# Fitting a nanobody to a DUF4174 domain

A surface that mixes nonpolar side chains with exposed polar groups poses a double problem: a binder must cover the former while finding partners for whichever of the latter it shields from water. This site on a DUF4174 domain-containing protein from *Roseimaritima* is such a surface. A loop bearing aspartate and exposed backbone lies beside a helical stretch where valine and alanine mingle with arginine and glutamine.

Target sequence: MSDPNAFQPVLVIVDGAPALWRLSEPVEGSQSDGGALALAVFSDAERANQYGQSELGAGRFRIETPDPQVTVRVLAACVQQGVAVAVLNPTGTTAGRAFDLKAILRRVREQLRAGEPLQF

Starting nanobody: QVQLQESGGGLVQAGGSLRLSCAVSGIRSYNYAVYWYRQAPGKQRELVAIIKINGSTDYADSAKGRFTISRDNTKNTVYLQMDNLKPEDTAVYYCNALHFLNDYWGQGTQVTVSS

The two are predicted to dock like this:
Amino acid sequence: MSDPNAFQPVLVIVDGAPALWRLSEPVEGSQSDGGALALAVFSDAERANQYGQSELGAGRFRIETPDPQVTVRVLAACVQQGVAVAVLNPTGTTAGRAFDLKAILRRVREQLRAGEPLQF
Amino acid sequence: QVQLQESGGGLVQAGGSLRLSCAVSGIRSYNYAVYWYRQAPGKQRELVAIIKINGSTDYADSAKGRFTISRDNTKNTVYLQMDNLKPEDTAVYYCNALHFLNDYWGQGTQVTVSS
Repeated sequence: MSDPNAFQPVLVIVDGAPALWRLSEPVEGSQSDGGALALAVFSDAERANQYGQSELGAGRFRIETPDPQVTVRVLAACVQQGVAVAVLNPTGTTAGRAFDLKAILRRVREQLRAGEPLQF
Repeated sequence: QVQLQESGGGLVQAGGSLRLSCAVSGIRSYNYAVYWYRQAPGKQRELVAIIKINGSTDYADSAKGRFTISRDNTKNTVYLQMDNLKPEDTAVYYCNALHFLNDYWGQGTQVTVSS
């Protein structure tokens, strides 16, 4: 039975990659691109489209729901590249639940070892 | 279209310094990692330095203490500052941008360190 607040990986794609959302303000003088960044995920295409229209502009994005294998690769790439958190249904300044991507990947690995279907 | 353009290479005497630049176009400034590699004649390409999306950095042992990777997001450019250069640092230096599942390479810039 699905949890309506569970991790649901509808993605907004910009420049060929998933959109990120800024969790916090940049630290002045830091080597970082500023603040903490999270993977933006959406519960449905409507919310993803609203985000893309308001934050990126028409024609600057597309919406994807990758199959589970591609989704795992996206999450692994995020973690490898220093993006540790996903946030559900972000808007300009607010977002829903946050998810630890390493924890999601551990759960997926256990599902694979058990021969179970991938469930996010 | 994503493009990477390296610059800043050249000839320098041992003990000198160079700053390499990797200008990235076609990607938003905060959502890619950059790797610097080098390849000397007759050798395999080796990793030199990394800057990740979150700004964390890492260095090969041969570069630690002498090289510094940094990013200027207003210019969408990543730098490799190379100090106290040695003849062993002579190589073609390549930048590589990893944008999630997409991998982009520059054409390389020659660094030559004379003794």

All structures and binding effects described here are predictions, not measurements. Numbering is sequential along each chain, and residues belong to the nanobody unless marked as the target's.

Initially, all three binding loops engage. CDR1 reaches target Asp15, Leu20 and Gln81, CDR2 lies along target residues 81 to 83, and CDR3 spans the aspartate-bearing loop and the helix. Each mutant is made from, and compared with, the best design so far.

## Serine in place of Arg28, lysine in place of Leu98

The calculation strongly favors this mutant, and both substitutions are carried forward. In CDR1, Arg28 makes a backbone hydrogen bond to target Asp15 but sits near target Arg60. Serine only grazes the aspartate, yet plausibly relieves repulsion between the positive charges. In CDR3, lysine rests against target Gln81 as leucine does, while Leu101 gains contact with target Val74. Either substitution could supply the benefit.

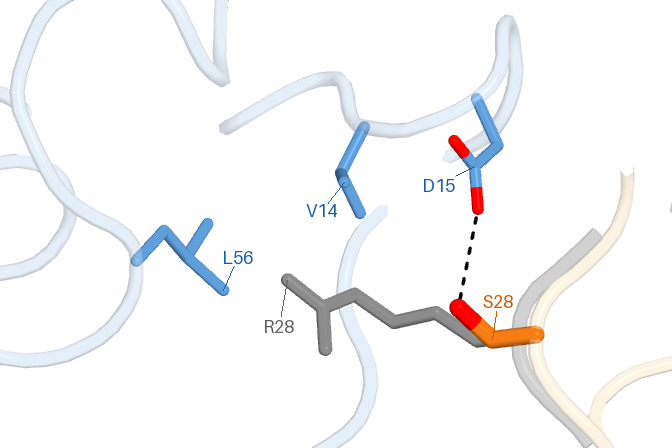
Serine (orange) in place of Arg28 (gray), with target Val14, Asp15 and Leu56 (blue). These views use one predicted model apiece and draw its polar contacts as dashes; some don't hold up in repeat predictions, and the text doesn't count them.

## Valine in place of Ile27, serine in place of Leu101

This mutant ranks far lower and yields no reliable model of the complex. Ile27 in CDR1 hardly meets the target, whereas Leu101 lies against target Arg73 and Val74 on the helix. Losing that nonpolar cover is the likelier cause.

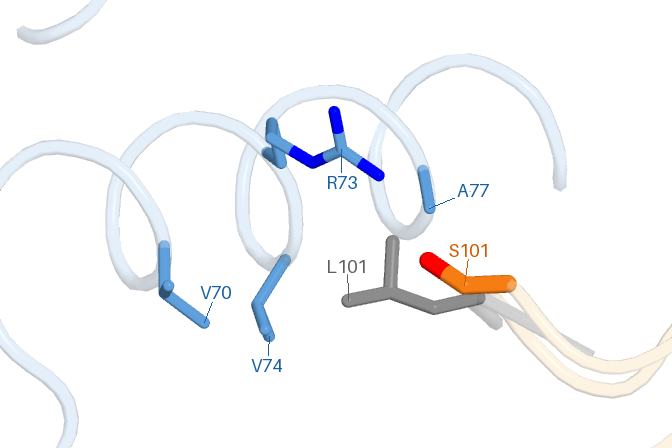
Serine in place of Leu101, with target Val70, Arg73, Val74 and Ala77.

## Aspartate in place of Ser29, arginine in place of His99

The predicted effect is positive, and both substitutions join the best design so far. His99 in CDR3 leans on target Asp15 and Ala17. Arginine keeps the alanine contact and hydrogen-bonds to the backbone of target Val14 and Asp15, a role suited to its long, donor-rich side chain.

In CDR1, Ser29 has no stable contact, and aspartate brings a like charge near target Asp15, so arginine seems the more probable contributor. Elsewhere, Asn31 gains a hydrogen bond to target Arg22, and framework Asn73 loses its packing against target Asp33.

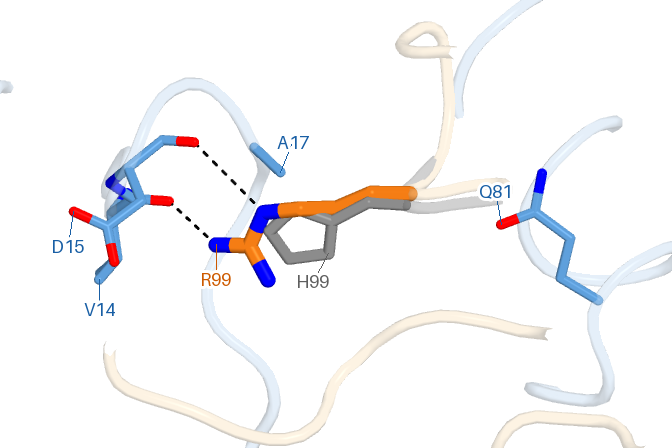
Arginine in place of His99, with target Val14, Asp15, Ala17 and Gln81.

## Tyrosine in place of Gly26, asparagine in place of Phe100

The ranking is essentially unchanged, and neither substitution is kept. Phe100 in CDR3 nestles among target Ala17, Pro18, Leu20 and Cys78. Asparagine touches target Pro18 and Val74, hydrogen-bonds to the valine's backbone and preserves the backbone bond to target Gln81, perhaps offsetting the lost ring. Tyr26 in CDR1 finds no lasting partner. Meanwhile, Ile53 gains contact with target Leu20, and Asn31 loses its bond to target Arg22.

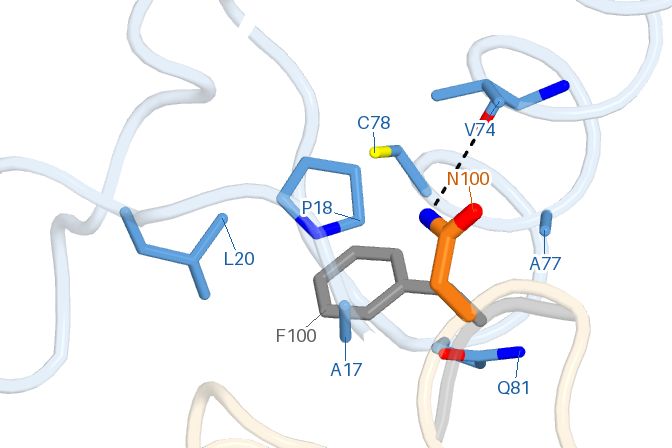
Asparagine in place of Phe100, with target residues including Pro18, Val74 and Gln81.

## Phenylalanine in place of Tyr35, tyrosine in place of Ile53

This pair is strongly disfavored. Ile53 in CDR2 shares a backbone hydrogen bond with target Gln81 and fits against it and target Val83. Tyrosine retains all this, adding contact with target Leu20 and further hydrogen bonding to the glutamine. Phe35 in CDR1 meets target Gln80 more fully than Tyr35 does. These contacts leave the decline unexplained.

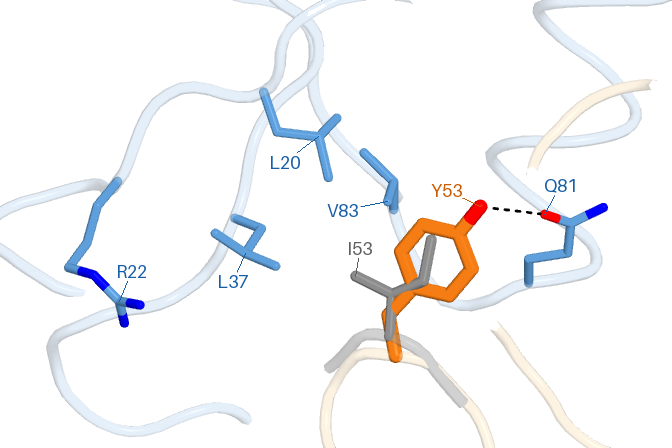
Tyrosine in place of Ile53, with target residues including Leu20, Gln81 and Val83.

## Valine in place of Ala33, serine in place of Leu101

A large negative effect is predicted. Val33 in CDR1 keeps alanine's contact with target Gln81, but Ser101 lets go of target Arg73 and Val74, and the nanobody shifts. Contacts form with target Pro18, Pro26 and Gln80, while Ser28 and Asn31 lose hydrogen bonds to target Asp15 and Arg22, and Phe100 leaves target Leu20. Both Ser101 mutants fare poorly, suggesting that leucine steadies the interface.

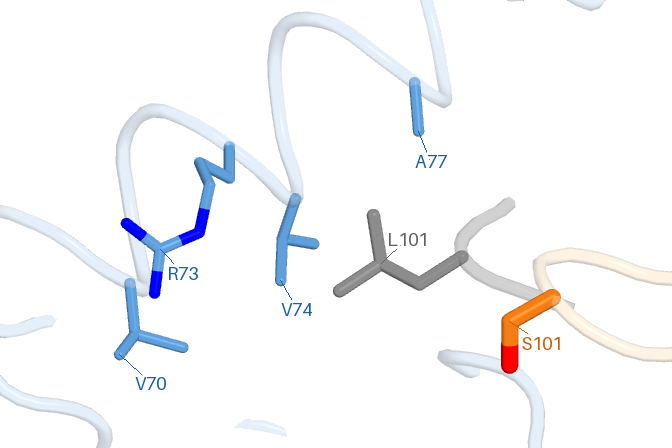
Serine in place of Leu101, with target Val70, Arg73, Val74 and Ala77.

## Leucine in place of Ile53, tyrosine in place of Phe100

The mutant ranks much lower, with no dependable binding geometry. Leucine moves a branch point beside target Gln81 and Val83, and tyrosine adds a hydroxyl to a ring in largely nonpolar surroundings. Either modest change might spoil a close fit.

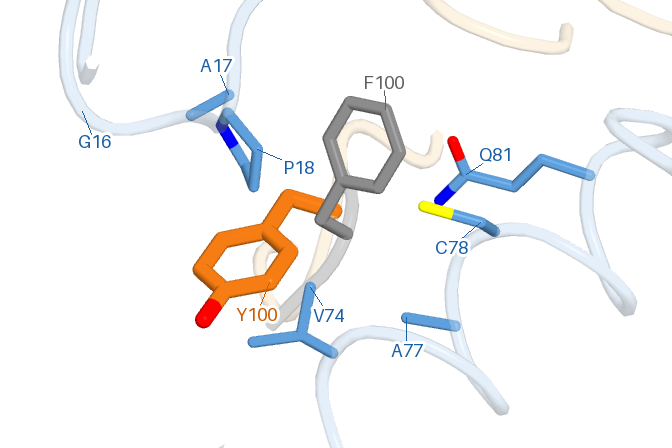
Tyrosine in place of Phe100, with target residues including Ala17, Pro18 and Cys78.

## Glutamate in place of Asn31, threonine in place of Leu101

The calculation heavily disfavors these substitutions. Glu31 in CDR1 still touches target Leu20 but, despite its complementary charge, lacks asparagine's hydrogen bond to target Arg22. The shorter Thr101 reaches target Arg73 but no longer Val74. Both losses may matter.

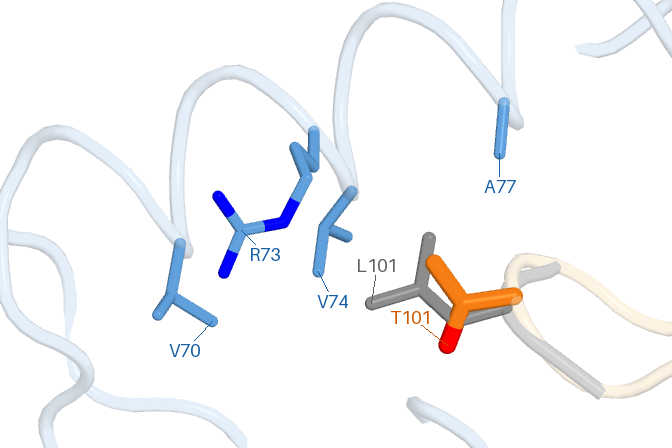
Threonine in place of Leu101, with target Val70, Arg73, Val74 and Ala77.

## Valine in place of Ile27, serine in place of Arg99

Here the predicted effect is strongly negative, and the nanobody cannot be placed reliably. Serine is probably too short to reproduce arginine's bonds to the backbone of target Val14 and Asp15. However, Val27 also appears in an earlier disfavored mutant, so it cannot be assumed harmless.

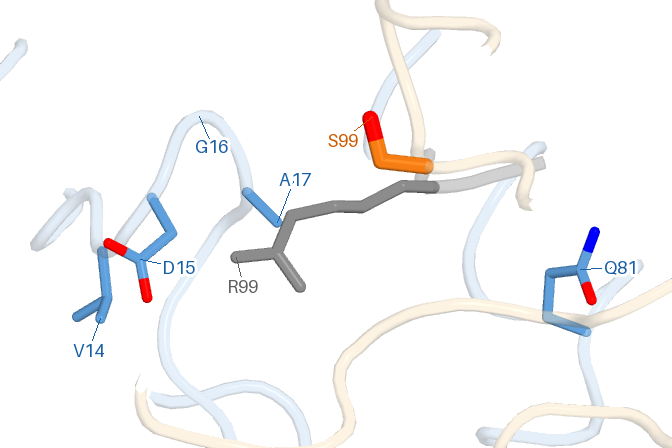
Serine in place of Arg99, with target residues including Val14, Asp15 and Ala17.

## Threonine in place of Ile53, methionine in place of Asn54

This CDR2 mutant falls far down the ranking, and its placement is uncertain. Ile53 and Asn54 together cover target Gln81, Gly82 and Val83. A smaller, more polar residue followed by a longer, nonpolar one may match that stretch poorly.

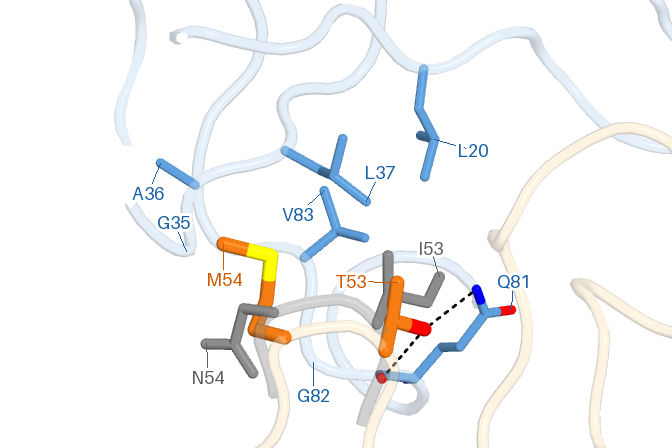
Threonine and methionine in place of Ile53 and Asn54, with target residues including Gln81, Gly82 and Val83.

## Tyrosine in place of Lys98, glutamate in place of Leu101

The combination is sharply disfavored, and the nanobody docks differently. In the best design so far, Lys98 only brushes target Gln81. Tyr98 instead lies against target Ala76, Val79, Gln80 and Leu105 and hydrogen-bonds to target Arg109. Glu101 bonds to that arginine through its own backbone, abandoning leucine's helix contacts. The new contacts apparently cannot compensate for the original arrangement.

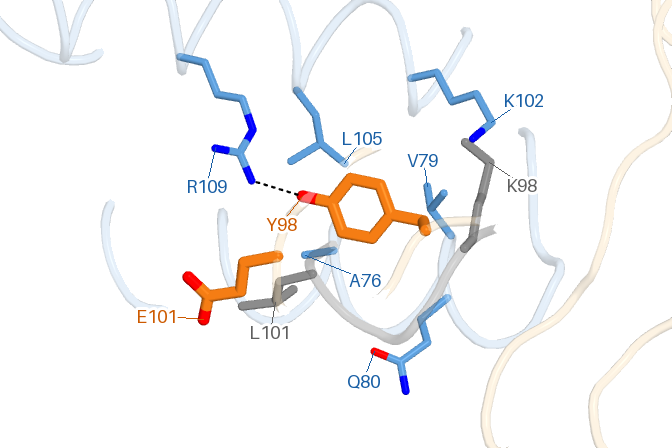
Tyrosine and glutamate in place of Lys98 and Leu101, with the old binder overlaid on the new pose beside target Gln80, Leu105 and Arg109.

## Leucine in place of Asn31, threonine in place of Leu101

This mutant ranks far below the best design so far. Leu31 preserves contact with target Leu20, but its side chain cannot hydrogen-bond to target Arg22. The nanobody shifts, and Thr101 here touches both target Arg73 and Val74, so merely reaching them seems insufficient.

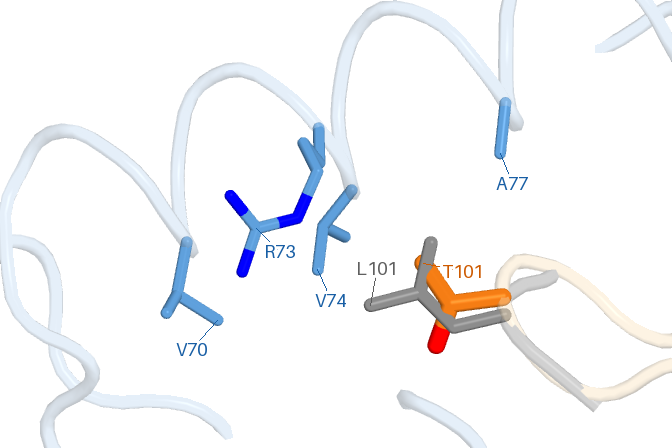
Threonine in place of Leu101, with target Val70, Arg73, Val74 and Ala77.

## Tryptophan in place of Arg99, histidine in place of Phe100

The predicted effect is large and negative, with no trustworthy complex to inspect. Tryptophan lacks arginine's charge and flexible reach toward the backbone of target Val14 and Asp15, while histidine alters the ring beside target Pro18. Their effects cannot be separated.

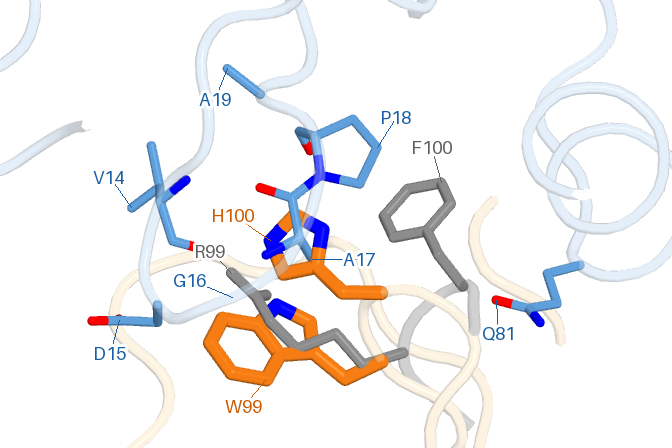
Tryptophan and histidine in place of Arg99 and Phe100, overlaid on the earlier design's pose beside target Val14, Asp15 and Pro18.

## Tyrosine in place of Phe100, valine in place of Leu101

The calculation strongly disfavors this mutant. Tyr100 exchanges target Leu20 and Cys78 for target Val74 and Ala77, while Val101 makes no persistent contact, suggesting that nonpolar character needs adequate reach. Asn102 also loses its bond to the backbone of target Gly16, and Asn31 switches from target Arg22 to the backbone of target Pro18.

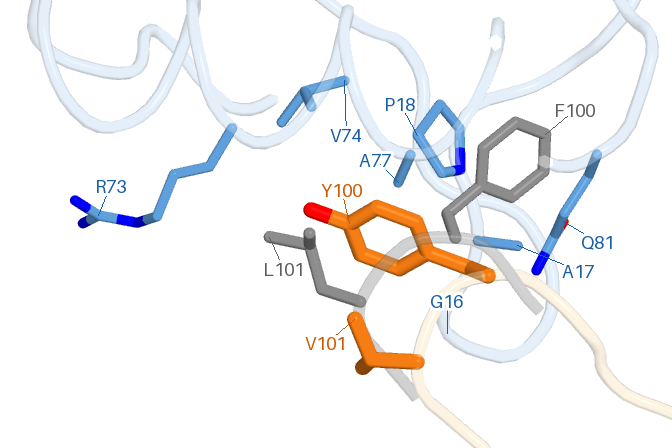
Tyrosine and valine in place of Phe100 and Leu101, with target residues including Pro18, Arg73 and Val74.

## Arginine in place of Asn54, phenylalanine in place of Leu101

A much lower ranking results, without a credible docking arrangement. Arginine brings bulk and charge where asparagine meets target Gly82. Phenylalanine is nonpolar, but its flat ring may fit target Arg73 and Val74 less well than leucine.

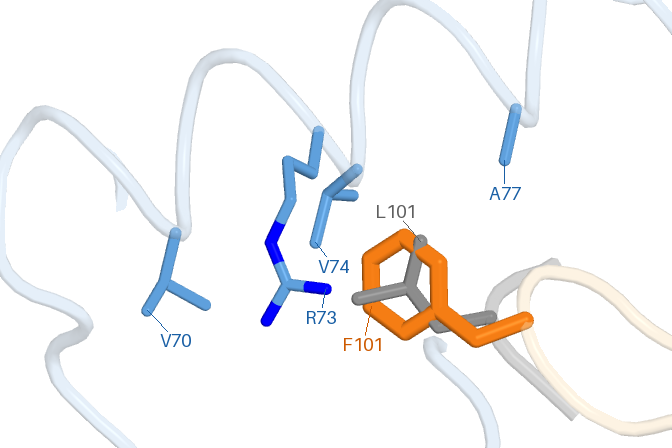
Phenylalanine in place of Leu101, with target Val70, Arg73, Val74 and Ala77.

## Tyrosine in place of Ser28, histidine in place of Lys98

Together these have a strongly negative predicted effect. In the best design so far, Ser28 hydrogen-bonds to target Asp15 through both backbone and side chain, whereas tyrosine holds no consistent contact. His98 settles against target Gln81 and Tyr35 gains a bond to target Gln80, apparently without making up the loss.

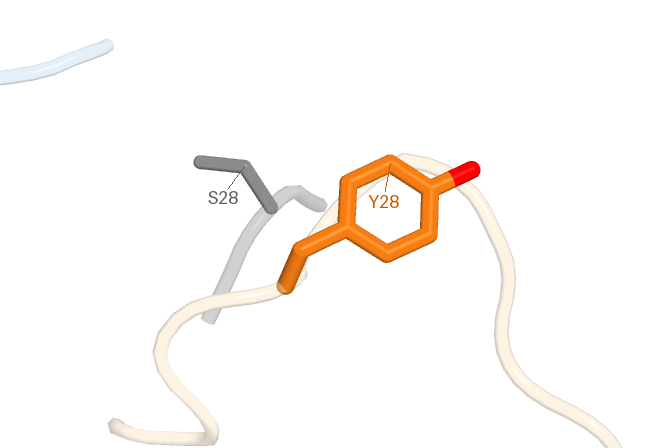
Tyrosine in place of Ser28, with the old binder overlaid on the new pose and no target residue near enough to draw.

## Asparagine in place of both Lys98 and Phe100

This mutant is heavily disfavored, and its binding geometry is unresolved. Asn100 is tolerated alongside Tyr26, so suspicion falls on Asn98 or the combination. Lys98 scarcely meets target Gln81 but might help shape CDR3.

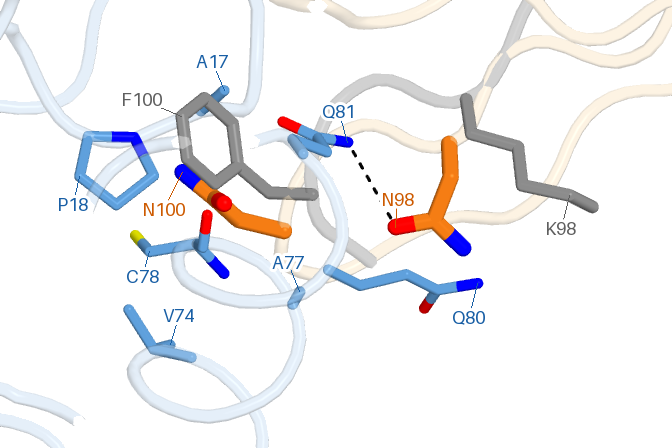
Asparagine in place of Lys98 and Phe100, with target residues including Pro18, Cys78 and Gln81.

## The resulting design

The best design overall carries Ser28, Asp29, Lys98 and Arg99. It ranks far higher than the starting nanobody, and its interface is predicted with confidence.

Final sequence: QVQLQESGGGLVQAGGSLRLSCAVSGISDYNYAVYWYRQAPGKQRELVAIIKINGSTDYADSAKGRFTISRDNTKNTVYLQMDNLKPEDTAVYYCNAKRFLNDYWGQGTQVTVSS

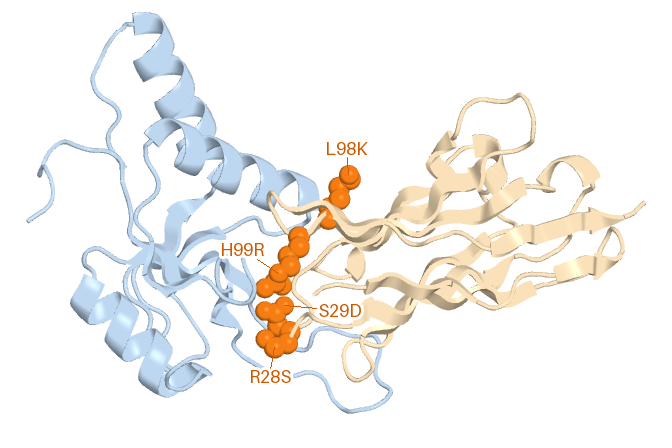
The final complex, with the target pale blue, the binder pale orange and the substituted side chains as orange spheres.

## What this target wants from a binder

The predictions favor hydrogen-bond donors along target Val14, Asp15 and Gly16: a small serine at 28, a long arginine at 99 and asparagine at 102. Asn31 provides a similar polar link to target Arg22.

For packing, they favor leucine at 101 against target Arg73 and Val74, and isoleucine at 53 against target Gln81 and Val83. Phenylalanine at 100 bridges loop and helix, although asparagine is tolerated in one pairing. Lysine at 98 appears worth retaining despite its slight contact.

They argue against large residues at 28, against replacing Asn31, Ile53 or Arg99, and against smaller, polar or aromatic residues at 101. Because every mutant carries two substitutions, these preferences for individual positions remain inferences.